Engineer: The binder covers a mostly helical patch, with adjoining loop residues, on a carboxymuconolactone decarboxylase family protein from Chloroflexota.

The target sequence is: MSRLPLTLETQLPTDMQSKFRNVTGADTGLSATYQALFASPPVGSVLADLDELVRTRSELEPWIRLTVALTVAQERKCRPLWDSFERLAREAGVTDAVIDGIAAGTAPRGLLPKDGIWVQFALEVLRGQPRDSTWQAVTHLAGDSGAEFLALTTCYYEMMIRLNITFAMDVA

The starting design, a 77-residue minibinder, is: SLEEELWALQNEYVDIFHELFNSFAAKAPPEDAKRKDKKFYDLVFEFFEKAEAVKTLDEMKALGEEYKKRVEELVAQ

This is the structural model for those sequences.
Amino acid sequence: MSRLPLTLETQLPTDMQSKFRNVTGADTGLSATYQALFASPPVGSVLADLDELVRTRSELEPWIRLTVALTVAQERKCRPLWDSFERLAREAGVTDAVIDGIAAGTAPRGLLPKDGIWVQFALEVLRGQPRDSTWQAVTHLAGDSGAEFLALTTCYYEMMIRLNITFAMDVA
Amino acid sequence: SLEEELWALQNEYVDIFHELFNSFAAKAPPEDAKRKDKKFYDLVFEFFEKAEAVKTLDEMKALGEEYKKRVEELVAQ
């Protein structure tokens, strides 16, 4: 099933065990991928630090980054990440219209522009063709650091999804 | 597909709006550029909202030309 062995928490140095738990929880959407990455503990540790930064950075409202995260999960068809993000997004106040529009693949069309801009940004980053006008609109709304963070968030989840697929970690 | 062409044309107009506003902002006093920045993005997002109802390329072009004129008027104030 998986192409790589899965690391158990007890195989890790004690100082990494808390970090390992934080990224391998059942509803994180990336548990199996992180269990494989921790076969090289320094690699697993660095990526877990990035994961924590992405999840906990407070400069933007959570609903904005979760709108971006949902877009990535849908565009790359990652059900475990989608399920995790959908729950968190509803808790953060992302509306049914936004979630449903992303899930249907029709967003940003049909959304209020103030919601759709985040979906458009994520899609442009994922397609490798970020437009100057989209960048300018996002920096107008979120500042330079916000735009940087949202681009990082987009690319981080894409990278993790690609690793999950390459490692054959399908958990269906 | 028509929806892909409409989306592309919509974005082309948004690029035109930004070129007009950025050309103005590069030469304007900073306070004037900042004051008009909000009004500019009100126009851009209003254009997005109305563009959703557009079903033909001719209609999108007409809407885009209307908003191009509004951006030109804004920067000329």
């Amino acid at each position: 099933m998986s192409r790589l062995p899965l690391t158990l928490e007890t195989q890790l140095p004690t100082d990494m065990q808390s970090k390992f738990r934080n990224v391998t929880g059942a509803d994180t959407g990336l548990s199996a991928t992180y269990q494989a990455l921790f076969a090289s503990p320094p690699v697993g540790s660095v990526l877990a630090d990035l994961d924590e930064l992405v999840r906990t950075r407070s400069e933007l409202e959570p609903w904005i980054r979760l709108t971006v995260a949902l877009t990535v999960a849908q565009e790359r068809k990652c059900r475990p990440l989608w399920d995790s993000f959908e729950r968190l997004a509803r808790e953060a106040g992302v509306t049914d219209a936004v979630i449903d529009g992303i899930a249907a693949g029709t967003a940003p069309r049909g959304l209020l522009p103030k919601d759709g801009i985040w979906v458009q940004f994520a899609l442009e980053v994922l397609r490798g063709q970020p437009r100057d006008s989209t960048w300018q609109a996002v920096t107008h709304l979120a500042g330079d650091s916000g735009a940087e963070f949202l681009a990082l968030t987009t690319c981080y989840y894409e990278m993790m999804i690609r690793l999950n697929i390459t490692f054959a970690m399908d958990v269906a | 597909s028509l929806e892909e062409e409409l989306w592309a044309l919509q974005n082309e107009y948004v690029d035109i709006f930004h070129e007009l506003f950025n050309s103005f902002a590069a030469k304007a006093p900073p306070e004037d550029a900042k004051r008009k920045d909000k009004k500019f993005y009100d126009l851009v997002f209003e254009f997005f909202e109305k563009a959703e109802a557009v079903k033909t390329l001719d209609e999108m072009k007409a809407l885009g030309e209307e908003y191009k004129k509004r951006v030109e008027e804004l920067v000329a104030q």

How are the candidates judged?

Analyst: Each is compared with the template, meaning the best design so far. Every structure and effect comes from comparing computed models of the interface, and none is measured.

Engineer: In the binder's first helix, Trp7 lies against the target's Pro108, Arg109 and Gln120, while Val14 grazes its Arg131 and Ser133. True or false: W7D with V14I changes binding very little.

Analyst: False; predicted binding deteriorates sharply. Asp7 forms a salt bridge with Arg109, Ile14 brushes Ser133, and binder Asn11 loses its hydrogen bond to Gln120. A charge pair probably cannot replace the broad tryptophan ring, though this candidate does not separate the mutations.

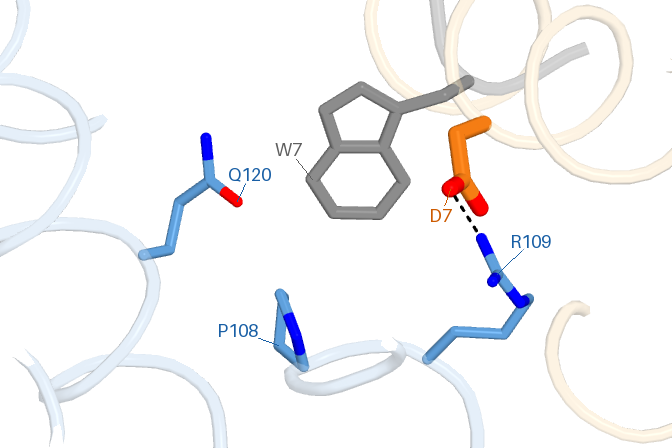
W7D beside target Pro108, Arg109 and Gln120, with the old side chain gray, the new one orange and target residues blue. Throughout, dashed lines are the polar contacts of just the one model drawn; the discussion ignores those that don't recur across predictions.

Engineer: Binder His18 hydrogen-bonds to target Ser133 and rests against it and Gln136. In the second helix, Asp37 hydrogen-bonds to target His140. Would H18F with D37K make a stronger or weaker candidate?

Analyst: Stronger, the models suggest, and it becomes the template. Phe18 keeps the packing without the hydrogen bond, and Lys37 only skims His140. A larger nonpolar ring may suit this spot, but either mutation could be responsible.

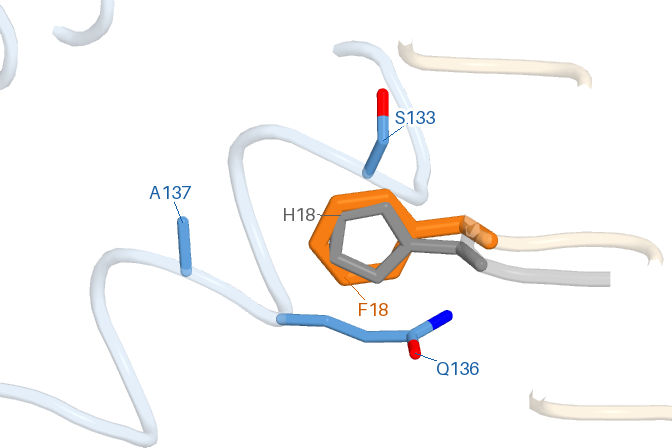
H18F with target Ser133, Gln136 and Ala137.

Engineer: Binder Asp15 makes a salt bridge with target Arg131 and a hydrogen bond to Ser133, while Lys37 skims His140. What does D15E with K37R do to affinity?

Analyst: It lowers predicted affinity greatly, and the binder can no longer be placed reliably. Both charges are preserved, so side-chain length or shape may matter, but no contacts are available to show where.

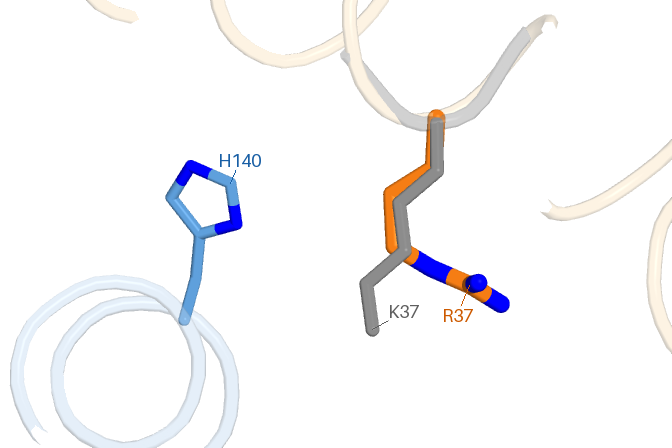
K37R near target His140, laid onto the template's pose.

Engineer: Binder Phe45 sits against target Pro113 and Leu141. Does F45D leave binding intact?

Analyst: Yes, essentially untouched in the prediction, and the template keeps Phe45. Asp45 still meets Pro113, binder Phe48 loses its contact there, and Lys37 settles against target His140. The ring at position 45 appears dispensable.

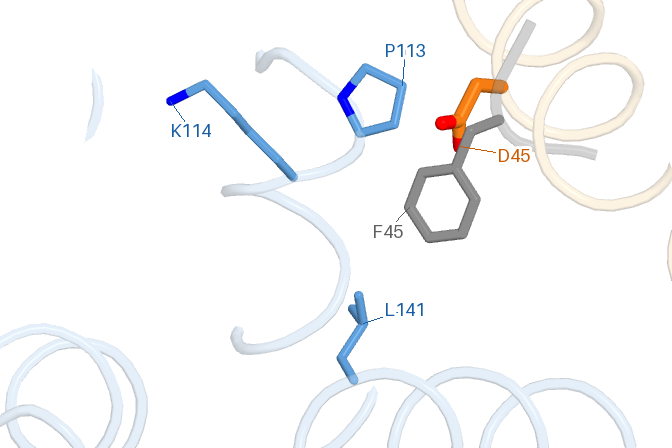
F45D with target Pro113, Lys114 and Leu141.

Engineer: Binder Tyr41 lies against target Ala137 and His140 and hydrogen-bonds to the backbone of Gln136. True or false: Y41R makes little difference.

Analyst: False; modelled binding is far worse, with no dependable arrangement of the complex. A flexible, charged arginine probably cannot reproduce a rigid ring that both packs and positions a hydroxyl.

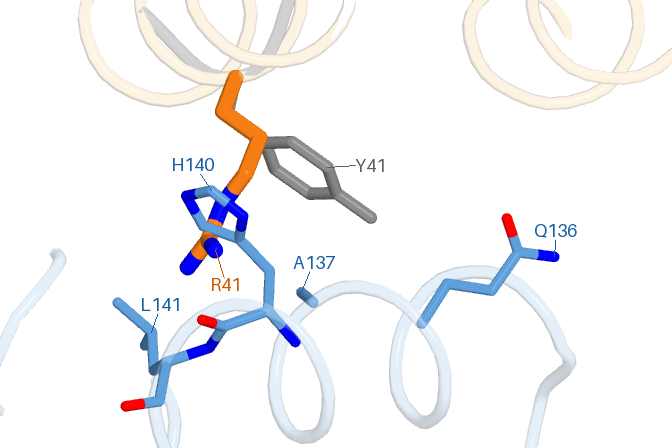
Y41R on the template's pose, with target Gln136, Ala137, His140 and Leu141.

Engineer: Binder Asn11 hydrogen-bonds to target Gln120 and Arg131, with packing and a backbone hydrogen bond at Arg131 too. Would N11Q be stronger or weaker?

Analyst: Neither; it is predicted to be equivalent, so Asn11 stays. Gln11 makes the same contacts, which suggests there is room for a longer neutral amide.

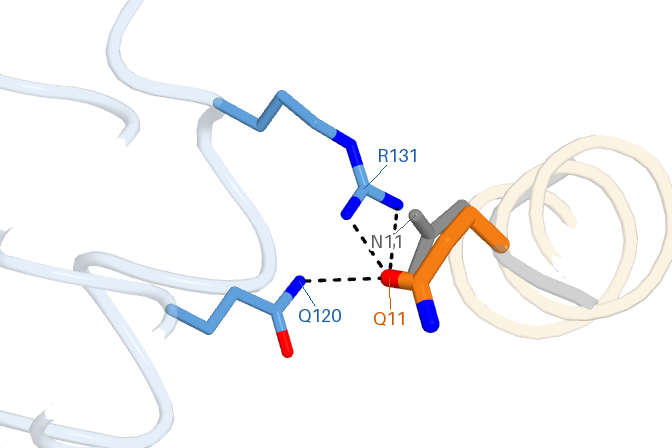
N11Q with target Gln120 and Arg131.

Engineer: Binder Glu3 forms a salt bridge with target Arg109, and Lys37 lightly touches His140. What does E3Q with K37N do to affinity?

Analyst: Expected affinity falls steeply, and no trustworthy pose emerges. Removing the charge that pairs with Arg109 is a plausible cause, though Asn37 may contribute.

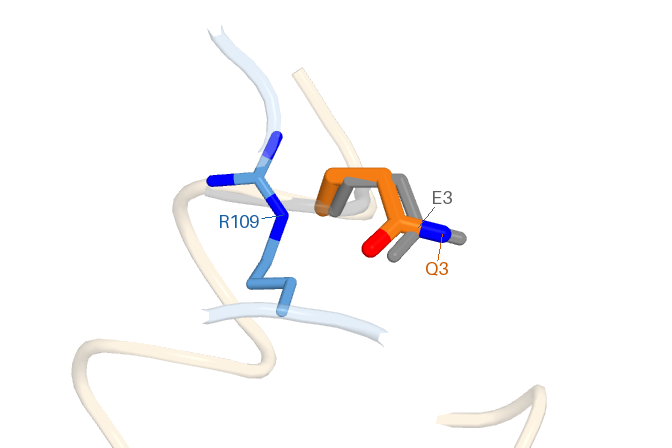
E3Q near target Arg109, laid onto the template's pose.

Engineer: Back at binder Asp15, the partner of target Arg131 and Ser133, does D15Q leave binding intact?

Analyst: No, it severely impairs predicted binding and leaves the binder's position uncertain. Glutamine can hydrogen-bond but cannot form a salt bridge, so the negative charge is probably important here.

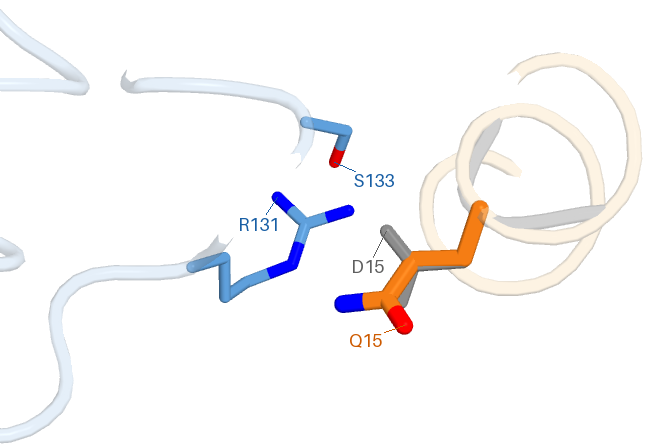
D15Q on the template's pose, with target Arg131 and Ser133.

Engineer: N11D puts an acid in place of the binder amide that bonds to target Gln120 and Arg131. True or false: binding changes very little.

Analyst: False; computed binding deteriorates greatly, with no convincing complex. Asparagine and glutamine side chains can donate hydrogen bonds, whereas aspartate only accepts them. That loss, or a further charge close to binder Asp15, may outweigh any attraction to Arg131.

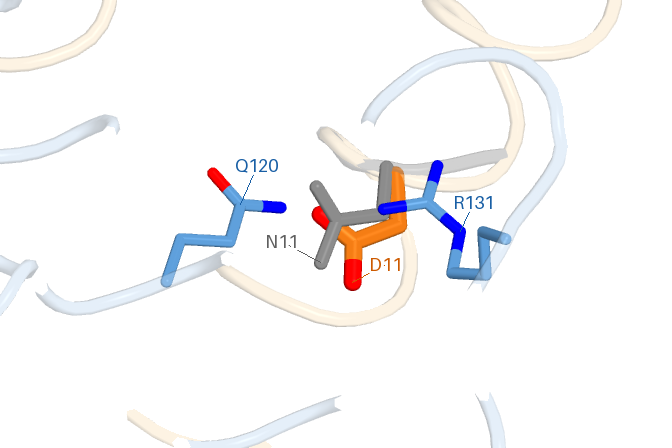
N11D on the template's pose, with target Gln120 and Arg131.

Engineer: Near the end of the binder's second helix, Glu52 rests on target Gly110. Would E52R be stronger or weaker?

Analyst: Stronger, by prediction, and Arg52 joins the template. It hydrogen-bonds to the backbone of target Gly110 and Leu111 and lies along Leu111 and Leu112. Target Arg109 also gains packing from binder Leu6 and backbone hydrogen bonds with binder Ala51 and Val54. Arginine likely fits because it is long and can donate to backbone carbonyls, which glutamate cannot.

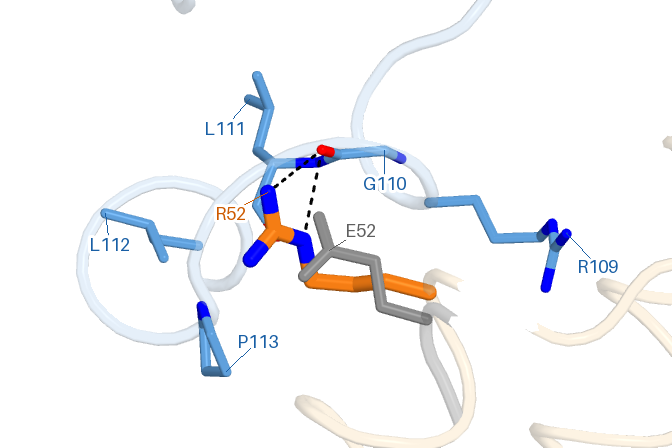
E52R with target Arg109, Gly110, Leu111, Leu112 and Pro113.

Engineer: Binder Tyr41 meets target Gln136, Ala137 and His140, while Arg52 holds the stretch from Gly110 to Leu112. What does Y41L with R52E do to affinity?

Analyst: It lowers modelled affinity drastically, leaving no reliable pose. R52E alone would simply restore the previous template, which docks, so Y41L probably does much of the damage. Leucine has neither the ring nor the hydroxyl.

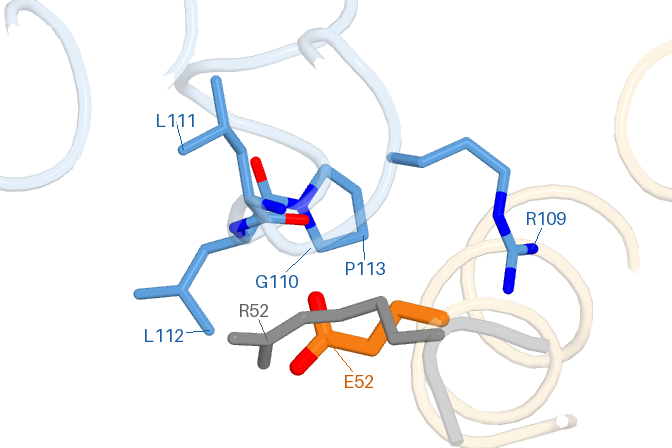
R52E beside the target stretch from Arg109 to Pro113.

Engineer: Y41I replaces that same tyrosine, and V54E changes the binder loop residue whose backbone bonds to target Arg109. Does the pair leave binding intact?

Analyst: No, predicted binding is impaired. Ile41 retains only the His140 contact, and Glu54 has no lasting partner on the target. Binder Phe45 picks up target Ile117, while Asn11 loses a hydrogen bond to Arg131. Poorer coverage without tyrosine fits the other replacements at position 41, but the loop mutation may also cost something.

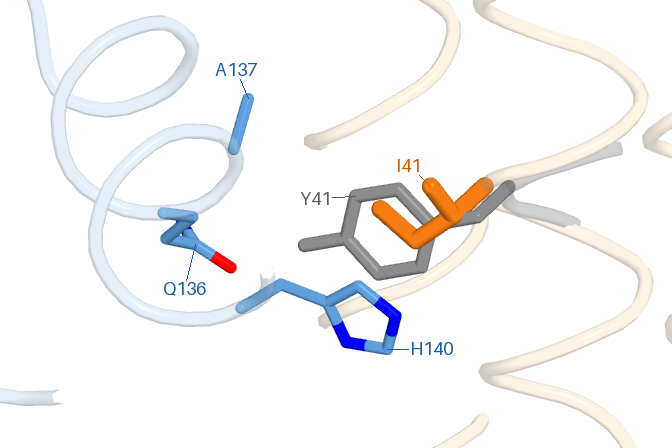
Y41I with target Gln136, Ala137 and His140.

Engineer: Binder Arg52 engages target Gly110, Leu111 and Leu112. True or false: R52V hardly alters binding.

Analyst: False; binding is expected to weaken. Val52 touches only Gly110. Like glutamate, valine has no side-chain donor for the target backbone, and it seems too short to reach the leucines.

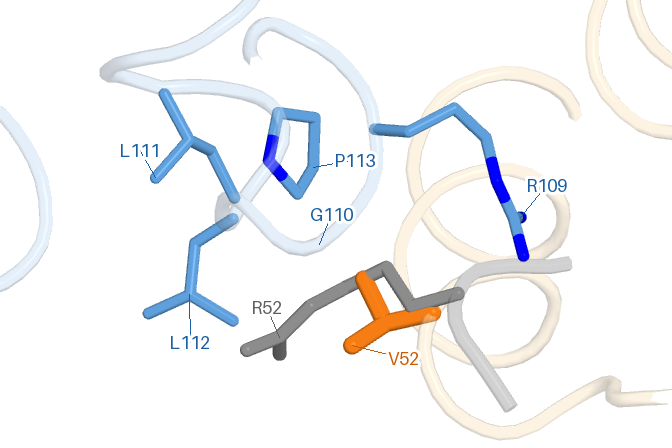
R52V beside the target stretch from Arg109 to Pro113.

Engineer: Binder Val14 only grazes target Arg131 and Ser133. Would V14I alone be stronger or weaker?

Analyst: Neither; the prediction is about the same, and Val14 stays. Ile14 makes equally faint contact. This points to W7D as the likely source of the loss when the two are combined, although the template differs.

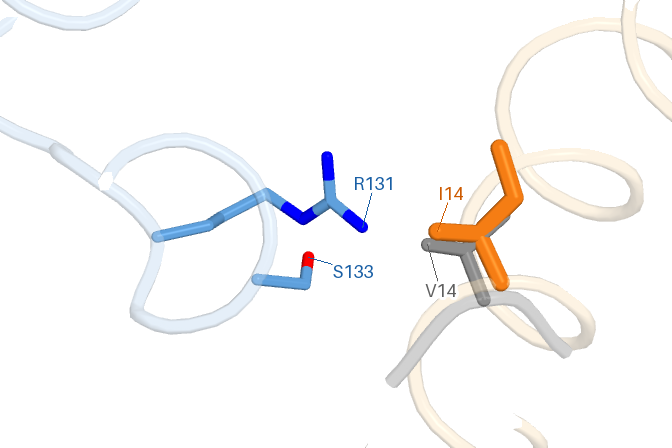
V14I with target Arg131 and Ser133.

Engineer: Binder Asp15 bonds to target Arg131 and Ser133, and Phe18 covers Ser133 and Gln136. What does D15Q with F18L do to affinity?

Analyst: Predicted affinity drops a long way, and the binder finds no credible placement. D15Q alone does the same on the earlier template, so this says little about leucine at position 18.

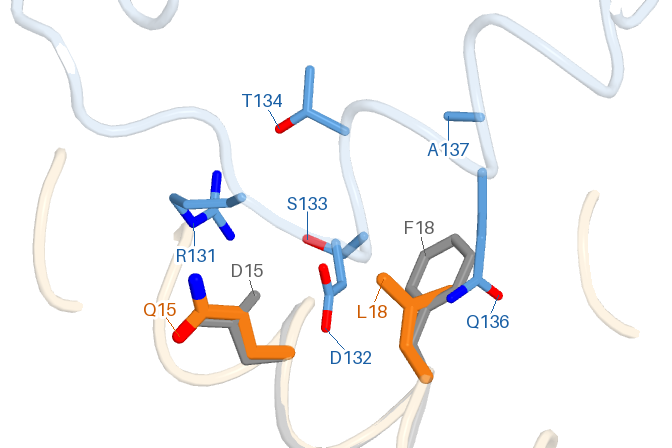
F18L and D15Q on the template's pose, with target Arg131, Asp132, Ser133, Thr134, Gln136 and Ala137.

Engineer: D15E by itself lengthens the binder acid facing target Arg131 and Ser133. Does it leave binding intact?

Analyst: Yes, modelled binding is essentially unchanged, and the template keeps Asp15. Glu15 hydrogen-bonds to Ser133 and lies against Arg131 without the salt bridge, while binder Asn11 loses its hydrogen bonds to Arg131. Since glutamine fares so poorly, a negative charge nearby may matter more than exact pairing. The loss with D15E and K37R could then reflect Arg37, the combination, or a less forgiving template without Arg52.

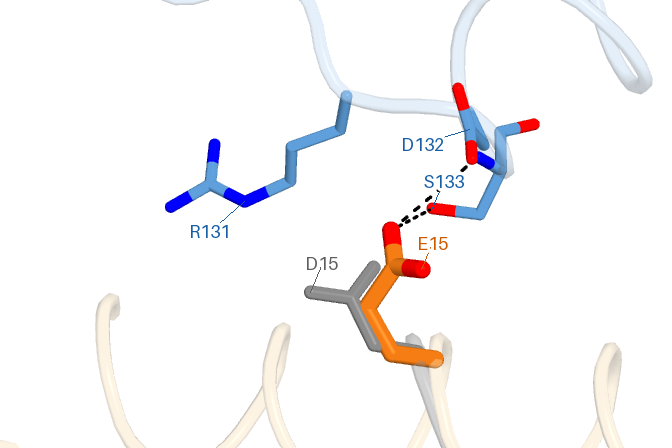
D15E with target Arg131, Asp132 and Ser133.

Engineer: Binder Asn22 hydrogen-bonds to target Gln136, and Glu49 leans on target Pro113. True or false: N22T with E49R changes binding very little.

Analyst: False; computed binding deteriorates. Thr22 scarcely reaches Gln136, while Arg49 still meets Pro113. The missing hydrogen bond is a possible reason, but the charge reversal cannot be excluded.

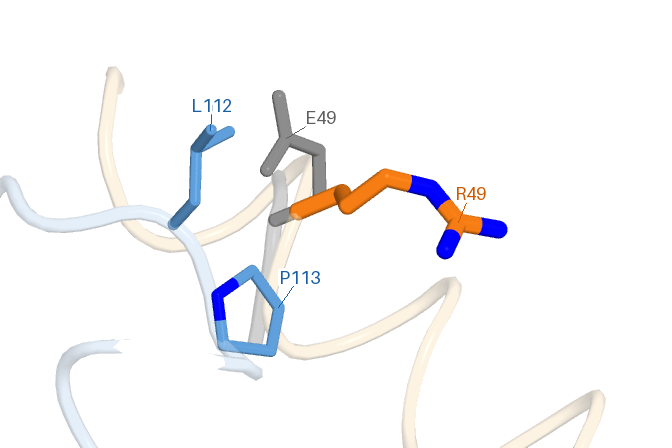
E49R with target Leu112 and Pro113.

Engineer: Binder Phe48 also sits against target Pro113. Would F48Q make a stronger or weaker candidate?

Analyst: Stronger, according to the prediction, so it becomes the template. Gln48 still touches Pro113, and binder Asn11 loses a hydrogen bond to target Arg131. These contacts do not explain the gain.

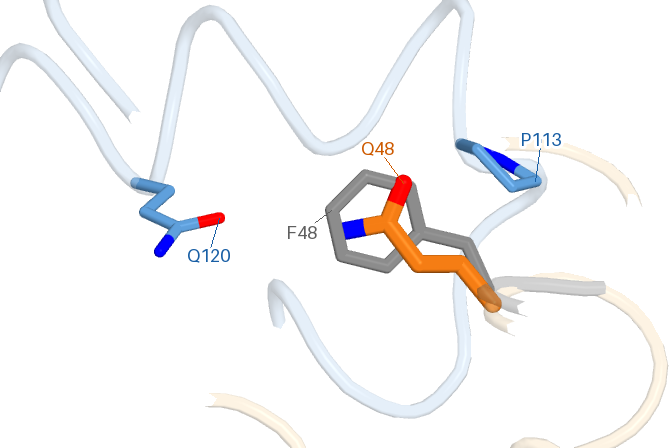
F48Q with target Pro113 and Gln120.

Engineer: Which design ranks best overall?

Analyst: The one carrying H18F, D37K, F48Q and E52R. It is predicted to bind far better than the starting design, with a confidently modelled interface.

Its sequence is: SLEEELWALQNEYVDIFFELFNSFAAKAPPEDAKRKKKKFYDLVFEFQEKARAVKTLDEMKALGEEYKKRVEELVAQ

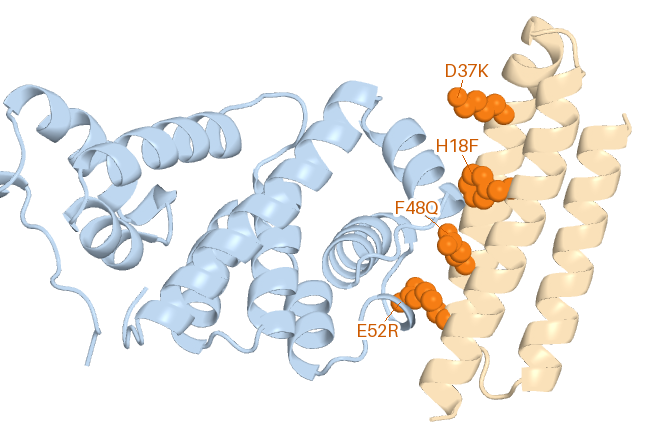
The whole final complex, with the target pale blue, the binder pale orange and side chains that differ from the start as orange spheres.

Engineer: What does this target want from a binder?

Analyst: On the binder's first helix, the predictions favor a neutral amide at position 11 for target Gln120 and Arg131, and an acid at 15 near Arg131 and Ser133. Paired mutations give less direct support for the broad ring of Trp7 over target Pro108 and Arg109, for Glu3 opposite Arg109, and for Asn22 reaching Gln136. Binder Phe18 and Lys37 are favored as a pair.

On the second helix, they favor Tyr41 against target Gln136, Ala137 and His140, and Arg52 as a long hydrogen-bond donor to the target backbone around Gly110. Target Pro113 does not seem to need both binder phenylalanines: glutamine is preferred at 48, and aspartate is tolerated at 45 in a separate candidate. Peripheral position 14 takes valine or isoleucine.

The predictions argue against an acid at binder position 11, a neutral amide at 15, an arginine or aliphatic side chain at 41, glutamate or valine at 52, and probably a small acid in place of Trp7.